# Editing a nanobody against a four-helix bundle protein

The target is a four-helix bundle protein from a Myxococcales bacterium.

Target sequence: MFGHQRLYCYNLCLGVAKRMPELIGSWPSGSGYLVDQLKRALSSVILNIAEGNGRKSIKERRRFFDIAIGSAAEVSSIFDVARAYGYITEPVYEELQSELLQVVRMLYKLK

Starting nanobody (VHH) sequence: QVQLQESGGGLVQPGGSLRLSCTASESSDNIVIMGWYRQISGKERELVARILFELDYTDYSDSVKGRFTITRDNTKNTVYLQMNSLKRGDTAVYYCNAFYWEDDELVEIWGQGTQVTVSS

This is the structural model for those sequences.
């Protein structure tokens, strides 16, 4: 029943991830700490969605999806910092935050 | 249906090395995560190492960081686990694990497992 929605949620996260190499490639030297945090946090969202989707227990799925939601909030905060430092433009920032919000809303619905 | 074929286990002395391999039967386009878990006798299966393909991001358990390395060969749909500085506590059945898309479902699959024994 929720297979199409879980696929869409995962693919939305993956779509954000696919844009990161080009996006962060334009960031100045000295941004490595933020790039590392971004990669870790975004990977955490994706990995926890996958783990939660594979669980038969509703309690275990909710635990993994809760971790994914927390990691998505971390990604959102990293984009706040990137915008504040001028690493991303306002239109790109707004697009990324909109996609993260959609992921979070879907995770709340699916958990 | 994706199937996983593991190899490379065996008996090794403490301080030795082994290299495990796991090959997926289908294209990596559908596979999103591959890695290794292990089951030490009397314990639950635990993560060892995994790769998220799209970001080429590697994730290791703390117990193996600095000793084990996971790598990927895209041309063969294969991941490798290089296990160095092996300890008696690394004795376990090692299972290849993957997540892939089948239609509209994210499916988790497991290999049959390969025994690694660290003994003098």
């Amino acid at each position: 029943m929720f297979g199409h929605q879980r696929l869409y949620c995962y693919n939305l996260c993956l779509g954000v991830a696919k844009r990161m190499p080009e996006l962060i490639g334009s960031w100045p030297s000295g941004s490595g700490y933020l790039v590392d945090q971004l990669k870790r946090a975004l990977s955490s969202v994706i990995l926890n969605i996958a783990e939660g989707n594979g669980r038969k227990s509703i309690k275990e799925r909710r635990r993994f999806f809760d971790i994914a939601i927390g990691s998505a909030a971390e990604v959102s905060s990293i984009f706040d910092v990137a915008r504040a430092y001028g690493y991303i433009t306002e239109p790109v920032y707004e697009e990324l935050q909109s996609e993260l919000l959609q992921v979070v809303r879907m995770l709340y619905k699916l958990k | 249906q994706v199937q996983l074929q593991e190899s490379g286990g065996g008996l090794v002395q403490p301080g030795g090395s082994l290299r495990l391999s796991c090959t997926a039967s289908e294209s990596s386009d559908n596979i999103v995560i591959m890695g290794w878990y292990r089951q030490i006798s009397g314990k639950e299966r635990e993560l060892v190492a995994r790769i998220l393909f799209e970001l080429d991001y590697t994730d290791y358990s703390d117990s193996v960081k600095g000793r084990f390395t996971i790598t990927r060969d895209n041309t063969k749909n294969t991941v490798y686990l290089q296990m160095n500085s092996l300890k008696r506590g690394d004795t376990a059945v090692y299972y290849c694990n993957a997540f892939y898309w089948e239609d509209d479902e994210l499916v988790e699959i497991w290999g049959q497992g390969t025994q690694v024994t660290v003994s003098s």

The site is helical. One stretch presents the target's H4, L7, Y10, L14, A17 and K18, and another its S43, I46, L47, A50 and E51. The binder meets them with its three CDR loops and framework residue Y37. Numbering is sequential along each chain, not by an antibody scheme.

All structures and outcomes here come from computational predictions of the interface, not from measurement. Each candidate is built from and compared with the incumbent, the best design so far.

## R to W at position 50, L to F at position 55

Incorporating these CDR2 edits is predicted to reduce affinity sharply. Binder R50 forms a salt bridge with target E51, which tryptophan cannot do, and binder L55 rests against target A17 and S43. The candidate has no reliable pose, so the starting design remains the incumbent.

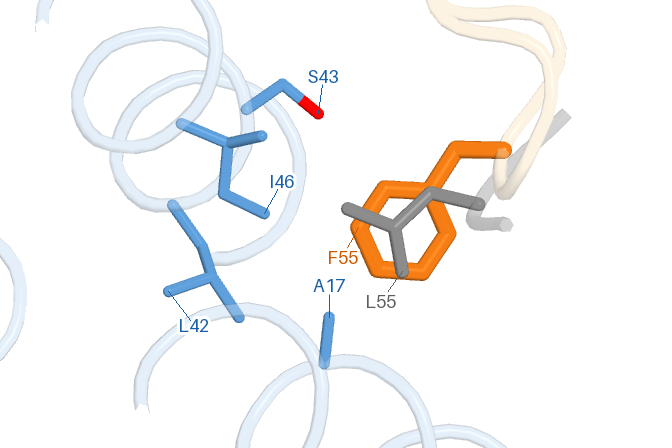
L to F at position 55 near target A17, L42, S43 and I46, with the old side chain gray, the new one orange and target residues blue. Here and below, any dashes link polar atoms that lie close in one sampled model; the discussion ignores those that don't recur across predictions.

## E to D at position 54, L to G at position 55

Predicted affinity class: severely compromised. Binder E54, also in CDR2, lies against target L14 and K18. Both edits shorten side chains, plausibly removing packing, though no dependable pose confirms this.

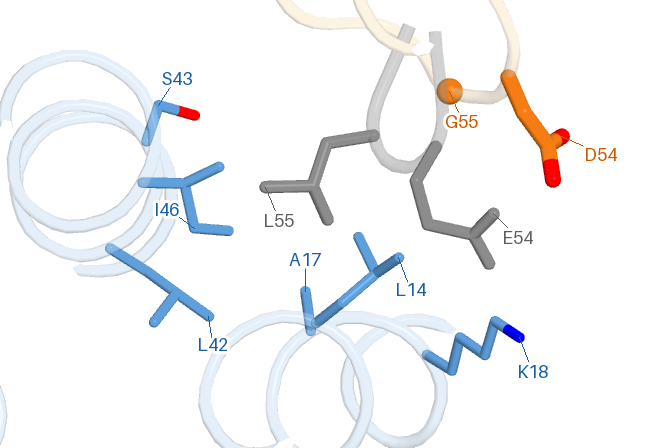
E to D at position 54 and L to G at position 55, overlaid on the earlier pose, near target L14, A17, K18 and S43.

## L to Q at position 55, Y to L at position 57

The predicted outcome for binding is a steep decline. In CDR2, binder Y57 covers target R40, S43 and L47. Losing its ring while making position 55 polar may weaken the loop's packing, but the pose is uncertain.

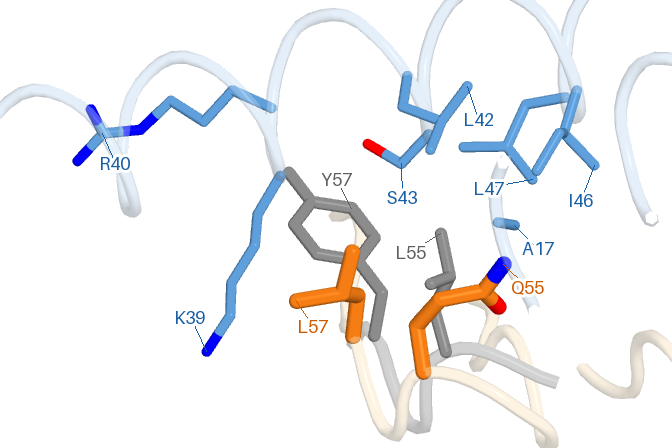
L to Q at position 55 and Y to L at position 57, near target A17, R40, S43 and L47.

## L to R at position 55, D to L at position 104

Relative to the incumbent, predicted affinity is greatly lowered. Binder D104 in CDR3 hydrogen-bonds to target H4, which a leucine side chain cannot do, and arginine brings charge beside target A17. No convincing pose emerges.

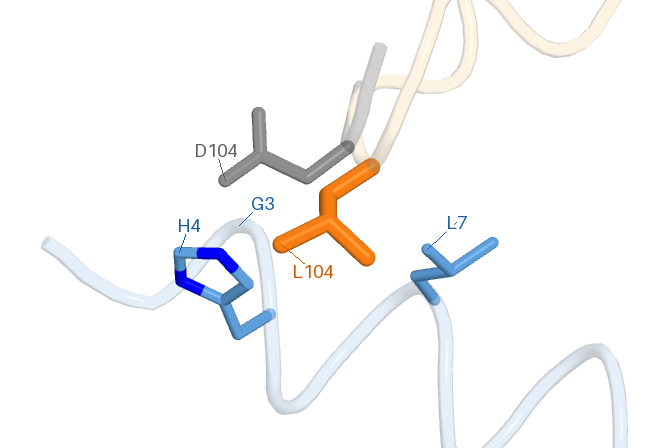
D to L at position 104, overlaid on the earlier pose, near target G3, H4 and L7.

## I to Q at position 33, R to K at position 50

Bottom line: much poorer predicted binding, with an unresolved pose. Binder I33 in CDR1 and R50 both lean on target L47. Glutamine is less hydrophobic, and lysine keeps the charge but lacks arginine's reach toward target E51; either could matter.

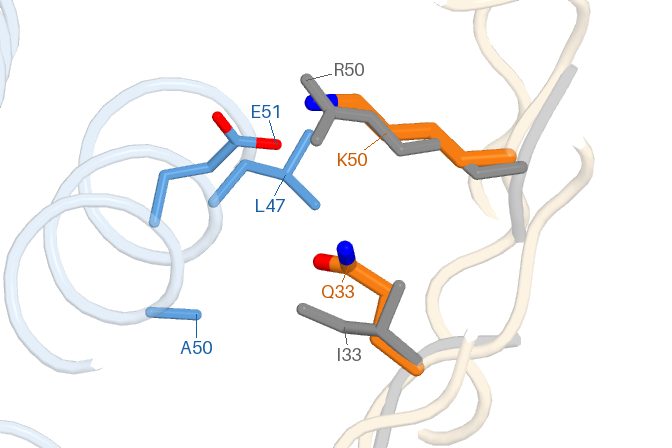
I to Q at position 33 and R to K at position 50, overlaid on the earlier pose, near target L47, A50 and E51.

## F to I at position 99, D to L at position 104

Incorporating these CDR3 edits is expected to reduce affinity greatly. They remove the binder's ring against target A50 and its hydrogen-bonding group at target H4. Without a trustworthy pose, the cause stays open.

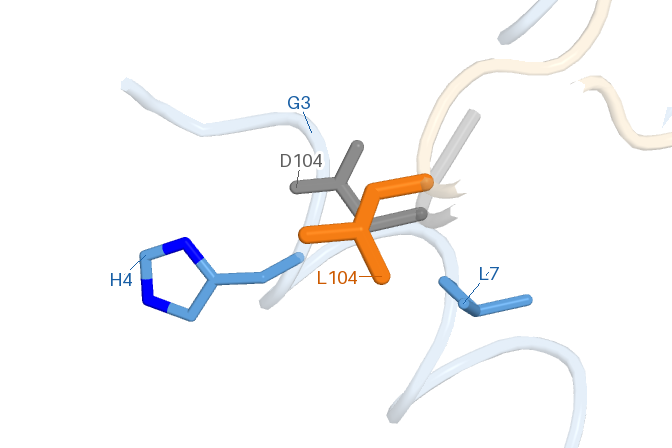
D to L at position 104, near target G3, H4 and L7.

## V to S at position 32, F to W at position 99

Predicted affinity class: greatly improved. In CDR1, binder V32 packs against target Y10, whereas serine hydrogen-bonds to it. Binder W99 extends from target A50 to G54, small residues that plausibly leave room for a broad ring. Although binder D104 loses target H4 and binder L106 loses target A50, this candidate becomes the incumbent.

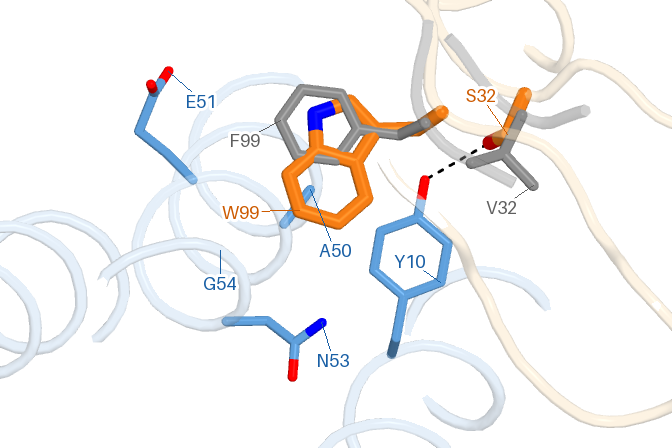
V to S at position 32 and F to W at position 99, near target Y10, A50 and G54.

## Y to W at position 57, D to G at position 59, E to M at position 108

The modelled outcome for binding is a large decline. The pose shifts, and binder W57 leaves target R40, S43 and L47 for A17, M20 and L42. Binder G59 loses target L47, and M108 finds no stable partner. The salt bridge from binder R50 to target E51 breaks, perhaps outweighing the new packing.

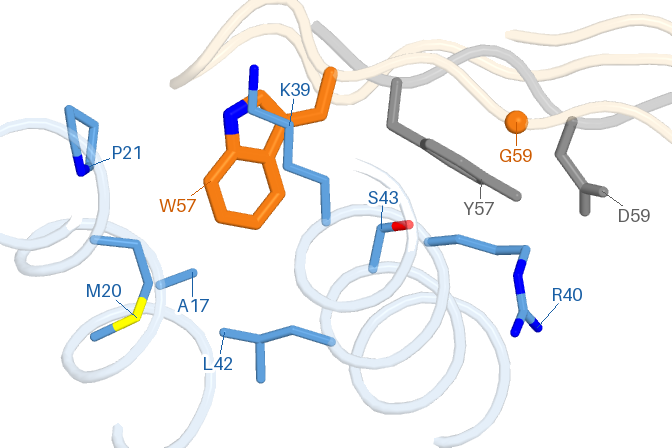
Y to W at position 57 and D to G at position 59, with target A17, M20, K39 and L42.

## E to R at position 54, Y to L at position 57

Predicted affinity falls far below the incumbent's. Arginine at binder position 54, which contacts target L14, could repel nearby target K18, while leucine offers less surface than tyrosine. The pose is too uncertain to test either idea.

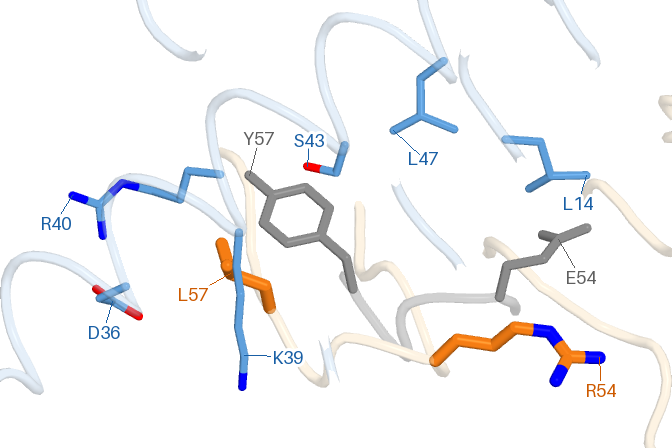
E to R at position 54 and Y to L at position 57, near target L14, R40, S43 and L47.

## S to L at position 32, L to E at position 55, D to Q at position 104

Bottom line: far poorer computed binding, and no credible pose. Binder L32 cannot keep serine's hydrogen bond to target Y10, and E55 puts charge at a packing position. Binder D104 only grazes target L7 in the incumbent.

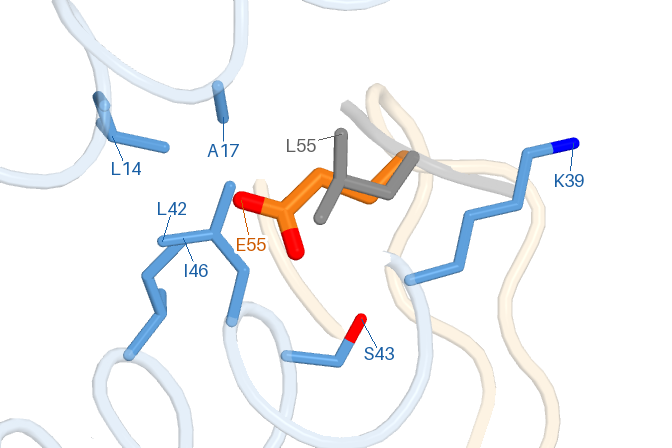
L to E at position 55, overlaid on the earlier pose, near target A17, L42 and S43.

## L to I at position 55, E to M at position 105

Incorporating these edits is predicted to reduce affinity markedly. Binder I55 keeps target A17, but both it and binder L52 lose target S43. Position 105 in CDR3 only brushes target L7 either way, suggesting that isoleucine's branching fits poorly.

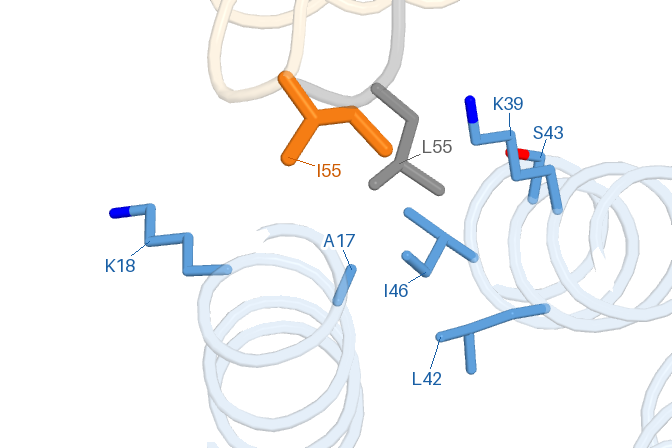
L to I at position 55, near target A17, S43 and I46.

## S to I at position 28, W to M at position 101

Predicted affinity class: much improved, and both edits carry forward. Binder position 28 in CDR1 makes no lasting contact. In CDR3, M101 keeps tryptophan's packing on target L7, Y10 and L14 but releases N11. Its flexibility may help neighbours settle: binder L55 gains target M20, L106 regains A50, and S32 trades its Y10 hydrogen bond for packing on L14.

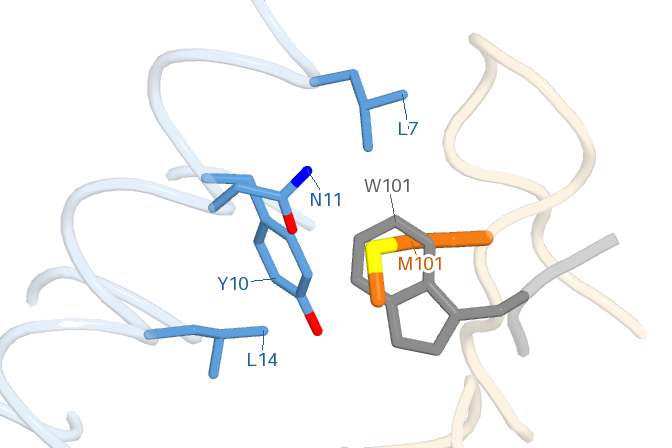
W to M at position 101, near target L7, Y10, N11 and L14.

## Y to V at position 100, D to S at position 103, D to N at position 104

The predicted outcome for binding is an improvement, making this the incumbent. Binder N104 hydrogen-bonds to target H4, including backbone to backbone, where aspartate only skimmed it. Binder V100 has no steady partner and S103 merely grazes target L7. The new bonds may explain the gain, but no edit is isolated.

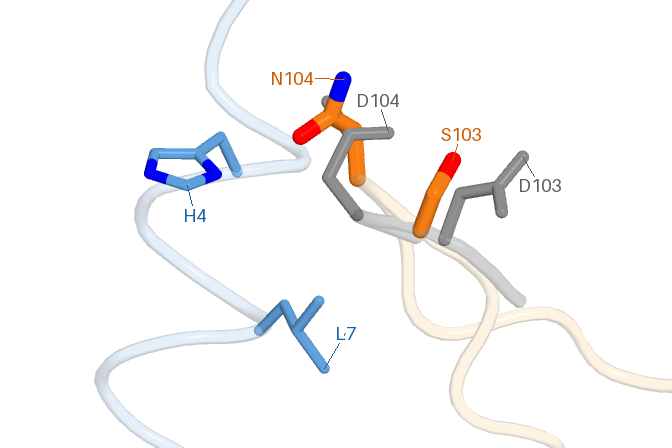
D to S at position 103 and D to N at position 104, near target H4 and L7.

## Y to L at position 57, M to Q at position 101

Relative to the incumbent, predicted affinity is lowered. Binder L57 reaches target K39 but loses R40 and L47. Binder Q101 gains a hydrogen bond to target N11 and loses L14. The polar gain apparently does not repay the lost packing.

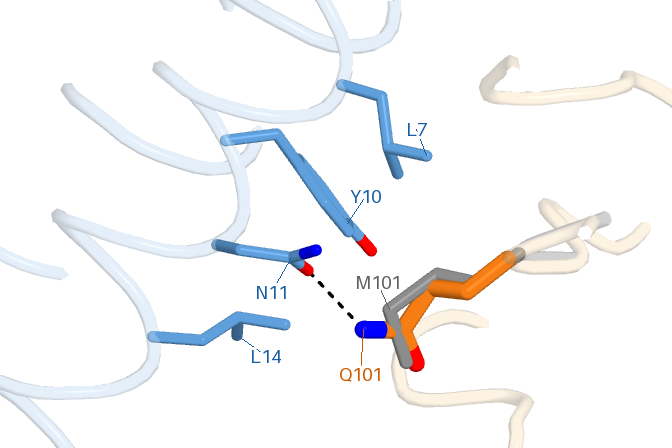
M to Q at position 101, near target L7, Y10, N11 and L14.

## L to F at position 52, M to W at position 101

Bottom line: much poorer predicted binding. In CDR2, binder F52 exchanges target I46 for L47, while W101 exchanges L14 for N11. Binder Y37 loses its hydrogen bond to target E51, and CDR1 loses packing on Y10 and L14. The added bulk may unseat the binder.

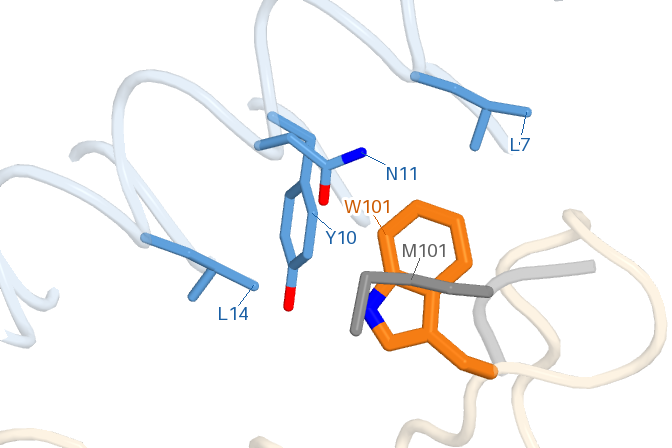
M to W at position 101, near target L7, Y10, N11 and L14.

## L to F at position 52, E to I at position 105

Incorporating these edits is expected to reduce affinity. Binder I105 gives up glutamate's contact with target G3. The same losses at target I46, E51, Y10 and L14 recur with binder M101 intact, implicating F52 in that rearrangement.

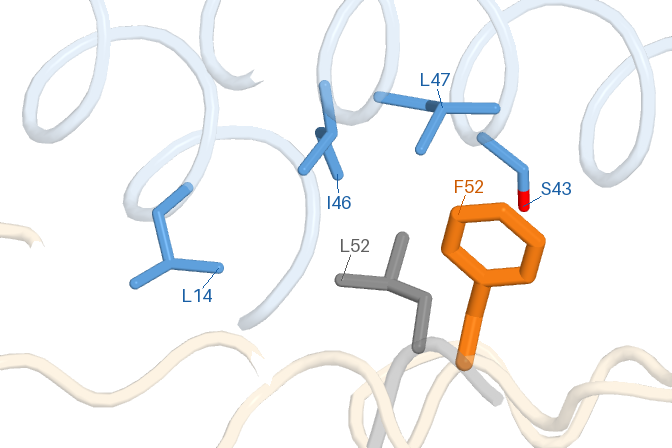
L to F at position 52, near target L14, S43, I46 and L47.

## S to I at position 32, E to G at position 54, N to S at position 104

Predicted affinity class: heavily compromised. Binder S32 and E54 both touch target L14, and N104 bonds to target H4. Crowding at 32 or lost reach at 54 and 104 could be responsible, but the pose is unreliable.

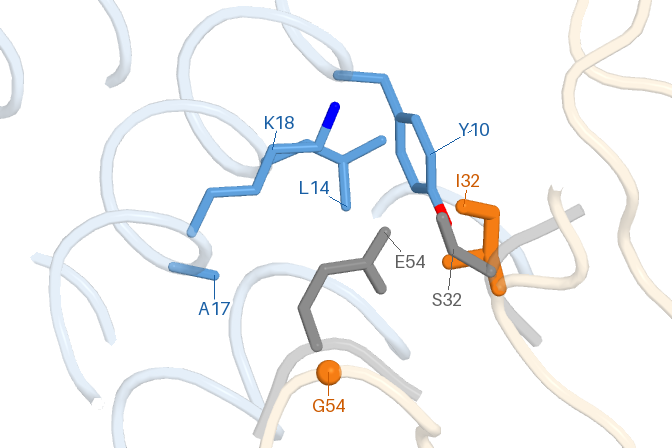
S to I at position 32 and E to G at position 54, near target Y10, L14 and K18.

## S to V at position 32, W to F at position 99, M to W at position 101

The predicted outcome of restoring these starting residues is a large decline in binding. Binder V32 still touches target L14 and W101 adds N11, but F99 loses G54 and N104 loses its backbone bond to H4. The earlier substitutions evidently matter as a group.

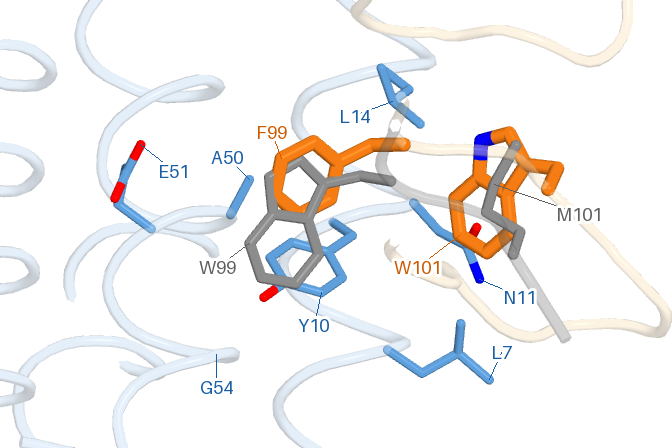
W to F at position 99 and M to W at position 101, near target Y10, L14, A50 and G54.

## R to K at position 50, L to Y at position 55, Y to I at position 57

Predicted affinity is greatly lowered, with no dependable pose. Binder L55 now nestles among target A17, M20, L42 and S43, where tyrosine may not fit. The salt bridge to target E51 and the packing on L47 are also put at risk.

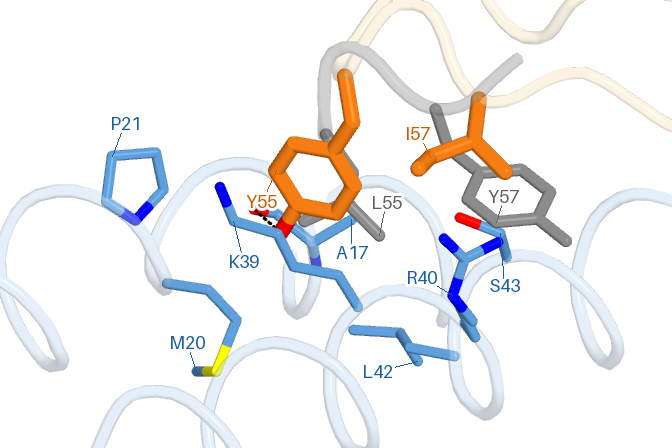
L to Y at position 55 and Y to I at position 57, near target A17, M20, R40 and S43.

## The overall best design

The final incumbent carries I28, S32, W99, V100, M101, S103 and N104. It has a confidently modelled interface and is predicted to bind far better than the start.

Final sequence: QVQLQESGGGLVQPGGSLRLSCTASESIDNISIMGWYRQISGKERELVARILFELDYTDYSDSVKGRFTITRDNTKNTVYLQMNSLKRGDTAVYYCNAWVMESNELVEIWGQGTQVTVSS

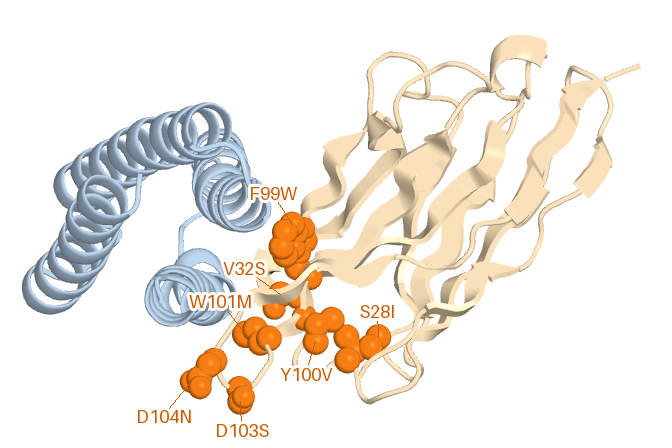
The final complex, with the target pale blue, the binder pale orange and side chains that differ from the start as orange spheres.

## What this target wants

The predictions favor preserving the binder's CDR2: R50 paired with target E51, L52 against S43 and I46, E54 against L14 and K18, L55 against A17 and M20, and Y57 across R40 and L47. Around it, binder I33 supplies hydrophobic packing, Y37 hydrogen-bonds to target E51, and L106 holds target Y10, A50 and N53.

They also favor a small serine at binder position 32, a broad tryptophan at 99 over target A50 and G54, a flexible methionine at 101 along L7, Y10 and L14, and a hydrogen-bonding asparagine at 104 beside H4.

Because edits always come in groups, individual preferences remain inferences. The predictions argue against an aromatic ring at binder position 52, replacing R50, L55 or Y57, and trading hydrophobic packing for a lone polar contact.